Student: The target is a putative two-component response regulator from Bacteroidota: MFKILLVDDDEDDRLLFMDAIQEIDTSITCDETVNGLEALAYLRTASKLPDVIFLDLNMPRMNGYEFLTALQQHDDLSGIPIVIITTSRIRSEQERTKQLGARHFFAKPDDYNRLKRDLQQILQDFR

The starting nanobody is: QVKLEESGGGLVQAGGSLRLSCAASGRISSDSLEGWFRQTPGKERELVAAIVVYDGKTHYADSVKGRFTISRDNAKSTVYLQMNSLKPEDTAVYYCAAYDVEDMKDYWGPGTQVTVSS

The two are predicted to dock like this:
Amino acid sequence: MFKILLVDDDEDDRLLFMDAIQEIDTSITCDETVNGLEALAYLRTASKLPDVIFLDLNMPRMNGYEFLTALQQHDDLSGIPIVIITTSRIRSEQERTKQLGARHFFAKPDDYNRLKRDLQQILQDFR
Amino acid sequence: QVKLEESGGGLVQAGGSLRLSCAASGRISSDSLEGWFRQTPGKERELVAAIVVYDGKTHYADSVKGRFTISRDNAKSTVYLQMNSLKPEDTAVYYCAAYDVEDMKDYWGPGTQVTVSS
């Protein structure tokens, strides 16, 4: 069973993401957390790690950059593929997240059908 | 500088209970994850319970769910682990730990031995 962890503080974005995943493949399980601290707690207590993490950069408490840094500090978590999902298209953020171990950088699209298409393409890279 | 000190470990019979305490000295920010790890000889440390400081949400490993409860007294900067229905498999050194986002690092206590006899 393919497992996704979504880390995003915006409830509407989480709901749209979850709906898109279910329309793509109902066999995918997707858990959600609202910031990096809750994501770190989730990962450190999980019996099964996610196959991929979708991570927003702009979150309270522990933002996406701080979360990426924390994962690199923990060898058992540093191997999980990470897809950045953000409203930013800034090249320096893309390079910074890549240096911190992110595999992909995904700008949030402005419509649902494009979100589904983009997620489906990204998920093909991990399956 | 944050220092963590555990107390409350010891010997207990199977089915019994223990309560561990972890007192923090120094400043721990509310953007912290605090928790309890345990380690048996020859194995890596495993996280058994964690608490997010700013909102009190708790997380547990499957092996201890329903038996262990983590809690925090924010005024005392003290984290507790209530361990009920103890099994011999729970025998380990228990370490208090904190990950502080402001410092971007882990802090560890020296550990306290818990021994559960059959």

How does it sit on the target?

Tutor: The structures and all effects on binding are model predictions, with no assay behind them. Numbering runs sequentially along each chain, not by an antibody scheme.

The nanobody covers a mostly helical face. Its Leu33, Val52, Tyr54, Tyr99 and Val101 meet a hydrophobic patch formed by target Leu37, Leu40, Ala41, Met62 and Ala70. Around this, binder Asp31, Lys57 and Asp106 form salt bridges with target Arg61, Glu38 and Arg44, respectively.

Student: What does the first trial, Y99K with V101I in CDR3, do?

Tutor: It underperforms the start badly in silico. Binder Tyr99 lay against target Leu40, Met62, Ala70 and His74 and hydrogen-bonded to Gln73, while binder Val101 touched target Leu37, Met62 and Glu66. The variant cannot be placed reliably. Putting a charge in the ring's place may be costly, but either swap could be responsible.

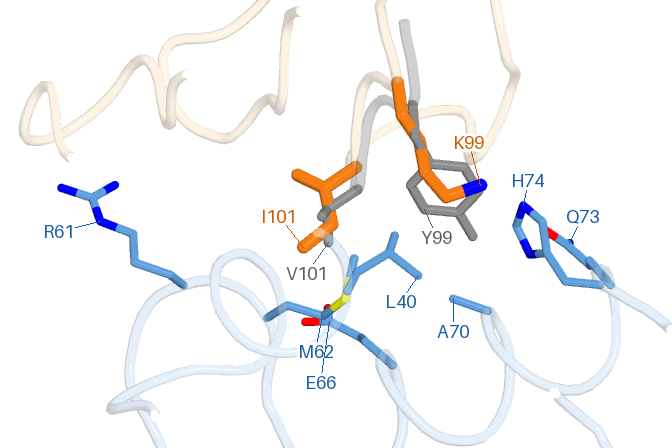
Y99K and V101I near target Leu40, Met62, Glu66 and Gln73, with old side chains gray, new ones orange and target residues blue. In every panel, a dashed line is a polar contact in that particular model; a bond that most other predictions lack is treated as absent in the text.

Student: And V52I, in CDR2?

Tutor: That is expected to enhance affinity. Valine touched target Leu37; isoleucine, one carbon larger, also reaches Glu38, probably filling spare room. This becomes the reference, the design on which new swaps are made and judged.

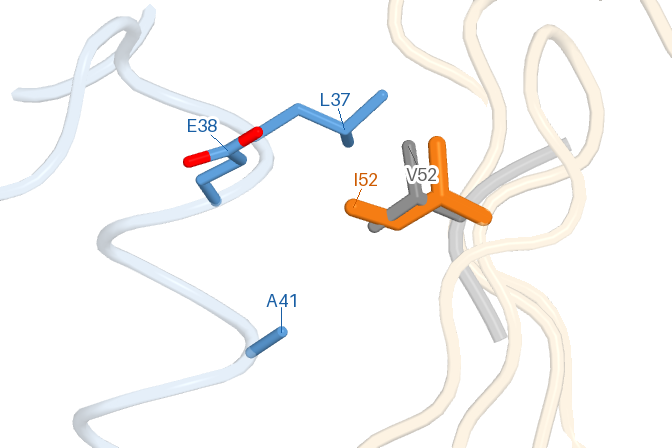
V52I beside target Leu37, Glu38 and Ala41.

Student: What about Y54F in the same loop?

Tutor: Predicted affinity is about unchanged, so tyrosine stays. Removing the hydroxyl loses a hydrogen bond to target Asn35, but the ring still rests on Leu37 and Arg61. That bond seems dispensable, though small shifts elsewhere may compensate.

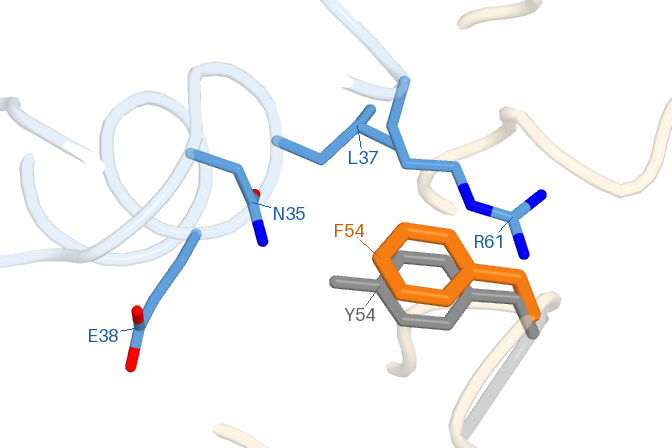
Y54F with target Asn35, Leu37, Glu38 and Arg61.

Student: How does K57R, also in CDR2, fare?

Tutor: It underperforms the reference in silico. Both lysine and arginine form a salt bridge with target Glu38, so the contacts do not explain the drop.

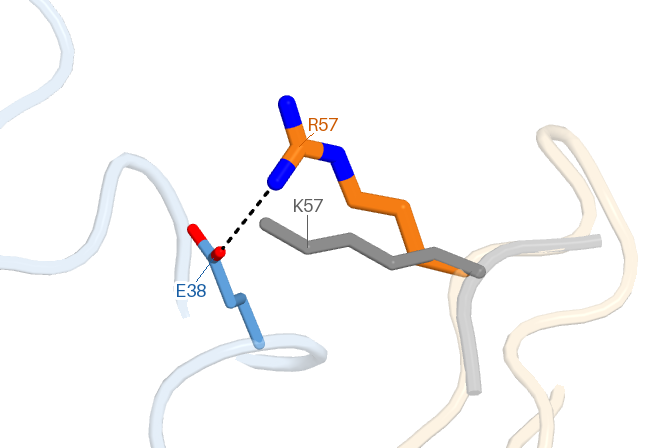
K57R next to target Glu38.

Student: What if L33I in CDR1 comes with Y54I?

Tutor: The pair is expected to reduce affinity sharply. Binder Leu33 nestled against target Leu40 and Ala41, and binder Tyr54 against target Leu37 and Arg61; now no dependable pose emerges. Isoleucine branches close to the backbone and may fit either site poorly, but the effects cannot be separated.

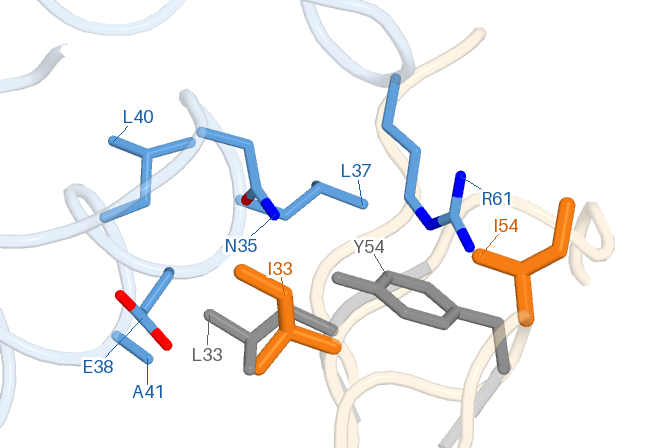
L33I and Y54I among target Leu37, Leu40, Ala41 and Arg61.

Student: And S30E in CDR1 with D55N in CDR2?

Tutor: Together they outperform the reference in silico, and both are carried forward. Binder Ser30 only grazed target Arg61, whereas the longer, negative Glu30 forms a salt bridge with it. Binder Asp55 sat near the like charge of target Glu38, and neutral Asn55 makes a hydrogen bond there instead. Both changes plausibly improve the charge match, though neither can be credited alone.

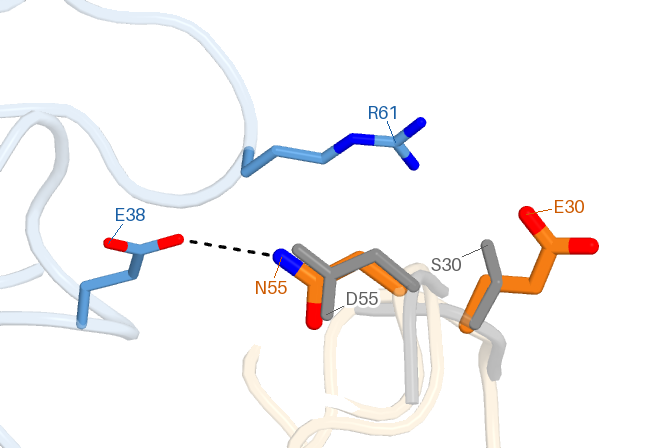
S30E and D55N with target Arg61 and Glu38.

Student: What comes of S32N in CDR1?

Tutor: It is expected to reduce affinity, so serine stays. Either side chain only brushes target Leu37, leaving no clear cause in the contacts.

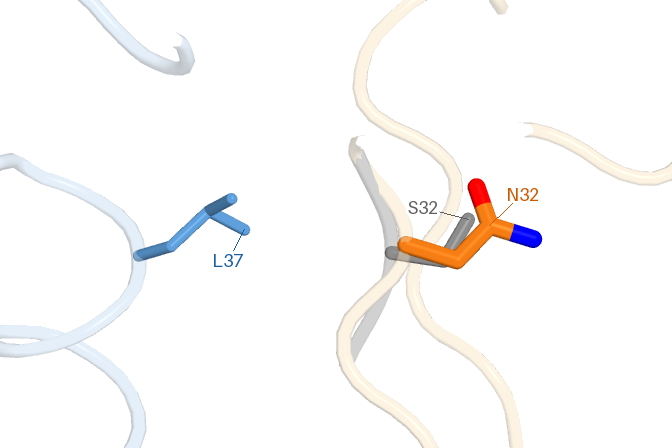
S32N near target Leu37.

Student: And its neighbor, D31W?

Tutor: This trial underperforms by a wide margin in silico. Tryptophan still lies against target Arg61 but cannot replace aspartate's salt bridge, and the bridge from binder Glu30 disappears too. Bulk apparently does not substitute for charge here.

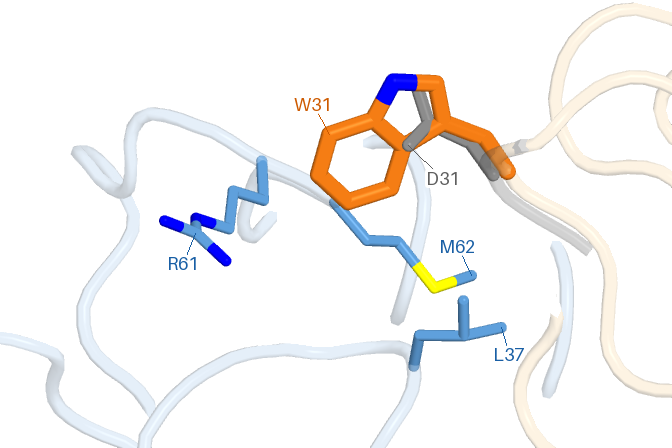
D31W with target Leu37, Arg61 and Met62.

Student: Suppose Y54F is paired with D100I in CDR3?

Tutor: In silico it is about level with the reference, and neither swap is kept. Phenylalanine again holds target Leu37 and Arg61 without bonding to Asn35. Binder position 100 has no lasting target contact with either side chain. Some contacts elsewhere go, including binder Asn55's hydrogen bond, with little net effect.

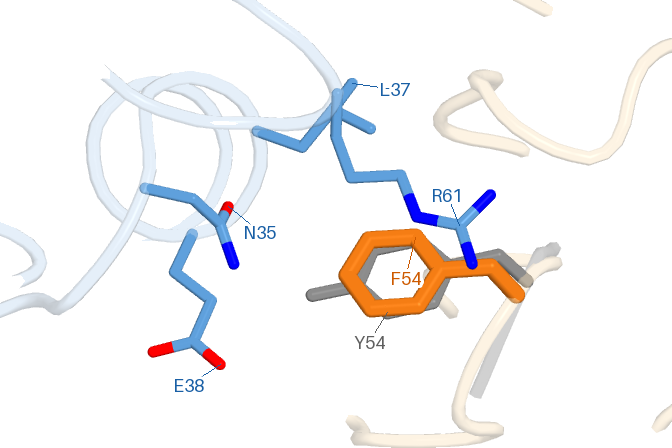
Y54F beside target Asn35, Leu37, Glu38 and Arg61.

Student: What does Y54A do?

Tutor: It is expected to reduce affinity greatly. Alanine's methyl group loses target Asn35 and Leu37 and scarcely reaches Arg61, while binder Glu30, Asp31 and Asn55 also lose contacts. Since phenylalanine is tolerated, the ring seems to be what counts, perhaps also by steadying its neighbors.

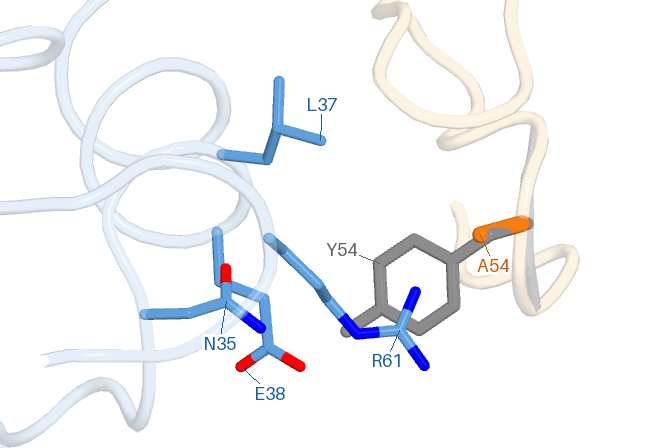
Y54A with target Asn35, Leu37, Glu38 and Arg61.

Student: How about I52V together with V101A?

Tutor: That variant underperforms heavily in silico. In the reference, binder Ile52 spans target Leu37, Glu38 and Ala41; valine keeps only Leu37. Binder Val101 presses on target Met62 and Glu66; alanine merely skims Met62. Both swaps shrink the packing surface. The first undoes an earlier gain, but alanine's share of the loss is uncertain.

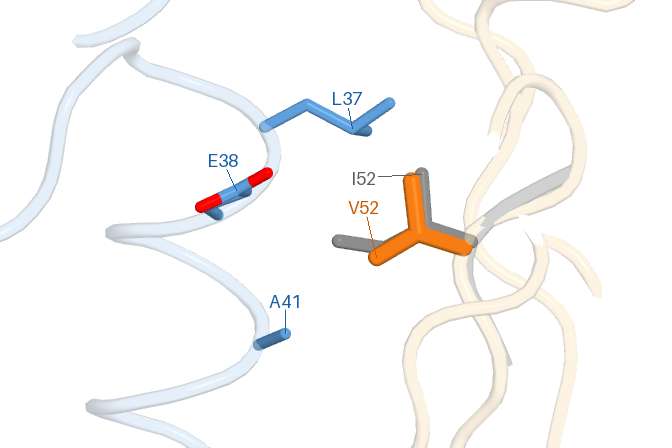
I52V near target Leu37, Glu38 and Ala41.

Student: And L33R, back in CDR1?

Tutor: Expect it to reduce affinity steeply. Leucine sat on target Leu40 and Ala41, and with arginine the complex has no trustworthy arrangement. Those nonpolar residues probably offer nothing to repay burying a long, charged side chain.

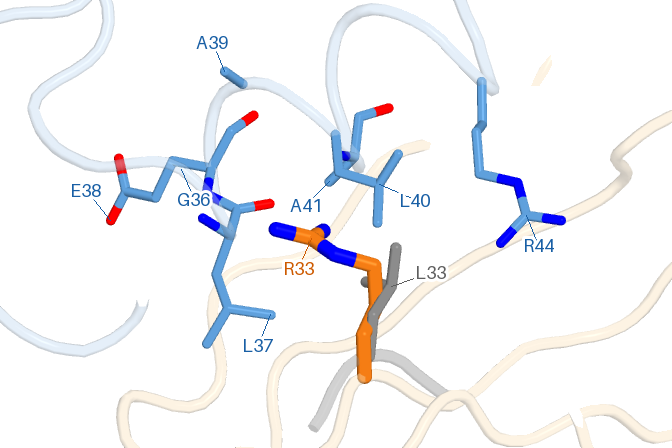
L33R laid onto the earlier design's pose, near target Leu37, Leu40, Ala41 and Arg44.

Student: What happens with K105R in CDR3?

Tutor: It roughly matches the reference in silico and is not adopted. Neither residue engages the target consistently, and the charge is preserved, which likely explains the indifference.

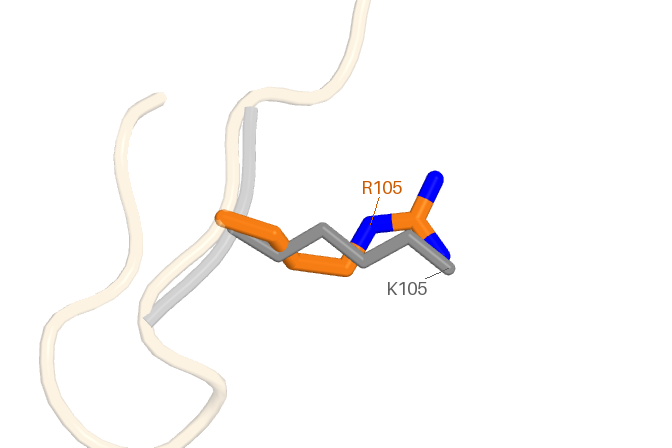
K105R, with no target residue close enough to draw.

Student: And L33K with D106E in CDR3?

Tutor: In silico, the combination underperforms severely. Binder Leu33 had its nonpolar seat, and binder Asp106 bonded to target Arg44 and His74, but the variant's placement is too uncertain to describe. By analogy with L33R, I suspect the lysine, although this pair alone cannot establish that.

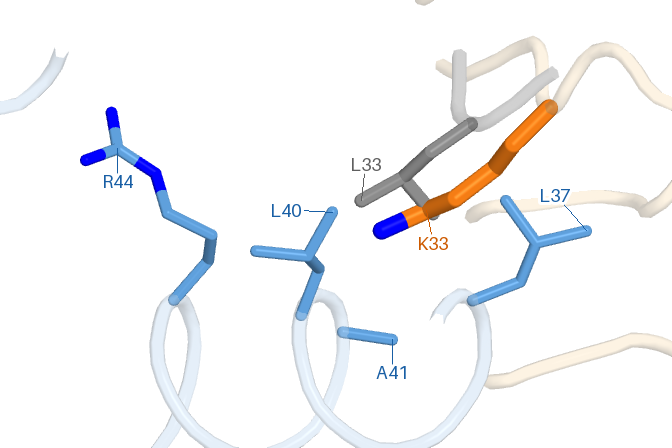
L33K among target Leu37, Leu40, Ala41 and Arg44.

Student: What of E30V with Y54L?

Tutor: These swaps are expected to reduce affinity substantially. Valine gives up the salt bridge to target Arg61, and leucine keeps none of tyrosine's steady contacts with target Asn35, Leu37 and Arg61. Hydrophobicity alone may be insufficient at binder position 54, though the lost charge could also contribute.

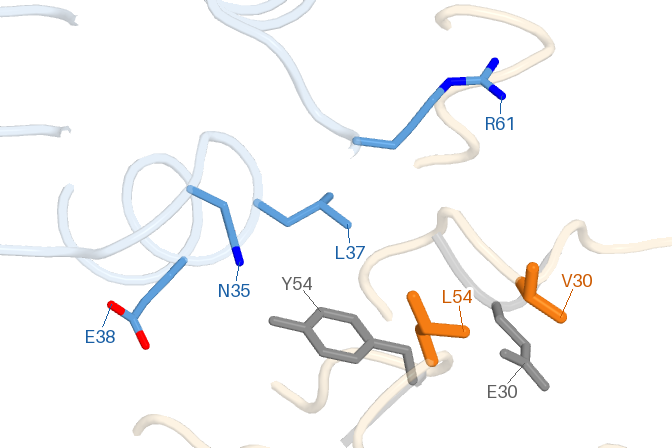
E30V and Y54L with target Asn35, Leu37, Glu38 and Arg61.

Student: And D106E by itself?

Tutor: Predicted affinity hardly moves, so aspartate stays. The longer glutamate retains the salt bridge to target Arg44 and drops the hydrogen bond to His74. That tolerance points to L33K as the main problem in the earlier pair.

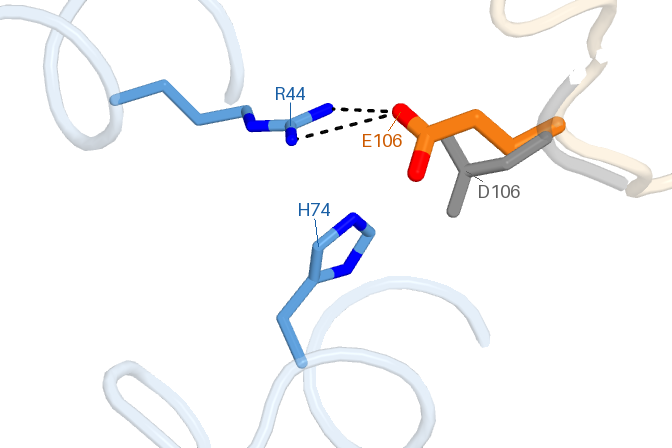
D106E beside target Arg44 and His74.

Student: Which design comes out best overall?

Tutor: The one carrying S30E, V52I and D55N: QVKLEESGGGLVQAGGSLRLSCAASGRISEDSLEGWFRQTPGKERELVAAIIVYNGKTHYADSVKGRFTISRDNAKSTVYLQMNSLKPEDTAVYYCAAYDVEDMKDYWGPGTQVTVSS

It outperforms the start in silico, and its interface is predicted with moderate confidence.

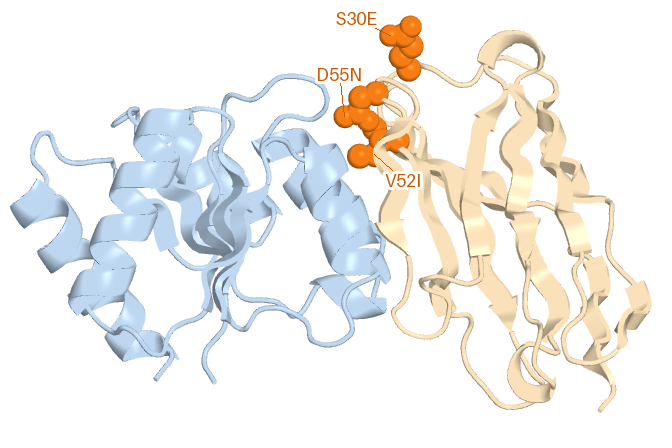
The final complex, target pale blue and binder pale orange, with side chains that differ from the start as orange spheres.

Student: So what does this target want from a binder?

Tutor: The predictions favor close nonpolar packing over target Leu37, Leu40, Ala41 and Met62. On the binder, that means leucine at 33, isoleucine at 52 and tyrosine or phenylalanine at 54. Binder Tyr99 and Val101 look worth keeping too, though the evidence comes from paired swaps.

Around that patch, they favor complementary polar groups: acids at binder 30 and 31 for target Arg61, asparagine at 55 and lysine at 57 for target Glu38, and either acid at 106 for target Arg44. The choices at 30 and 55 are favored jointly.

They disfavor a positive charge at binder 33, losing the ring at 54 and trading the acid at 31 for bulk, and less strongly asparagine at 32 or arginine at 57.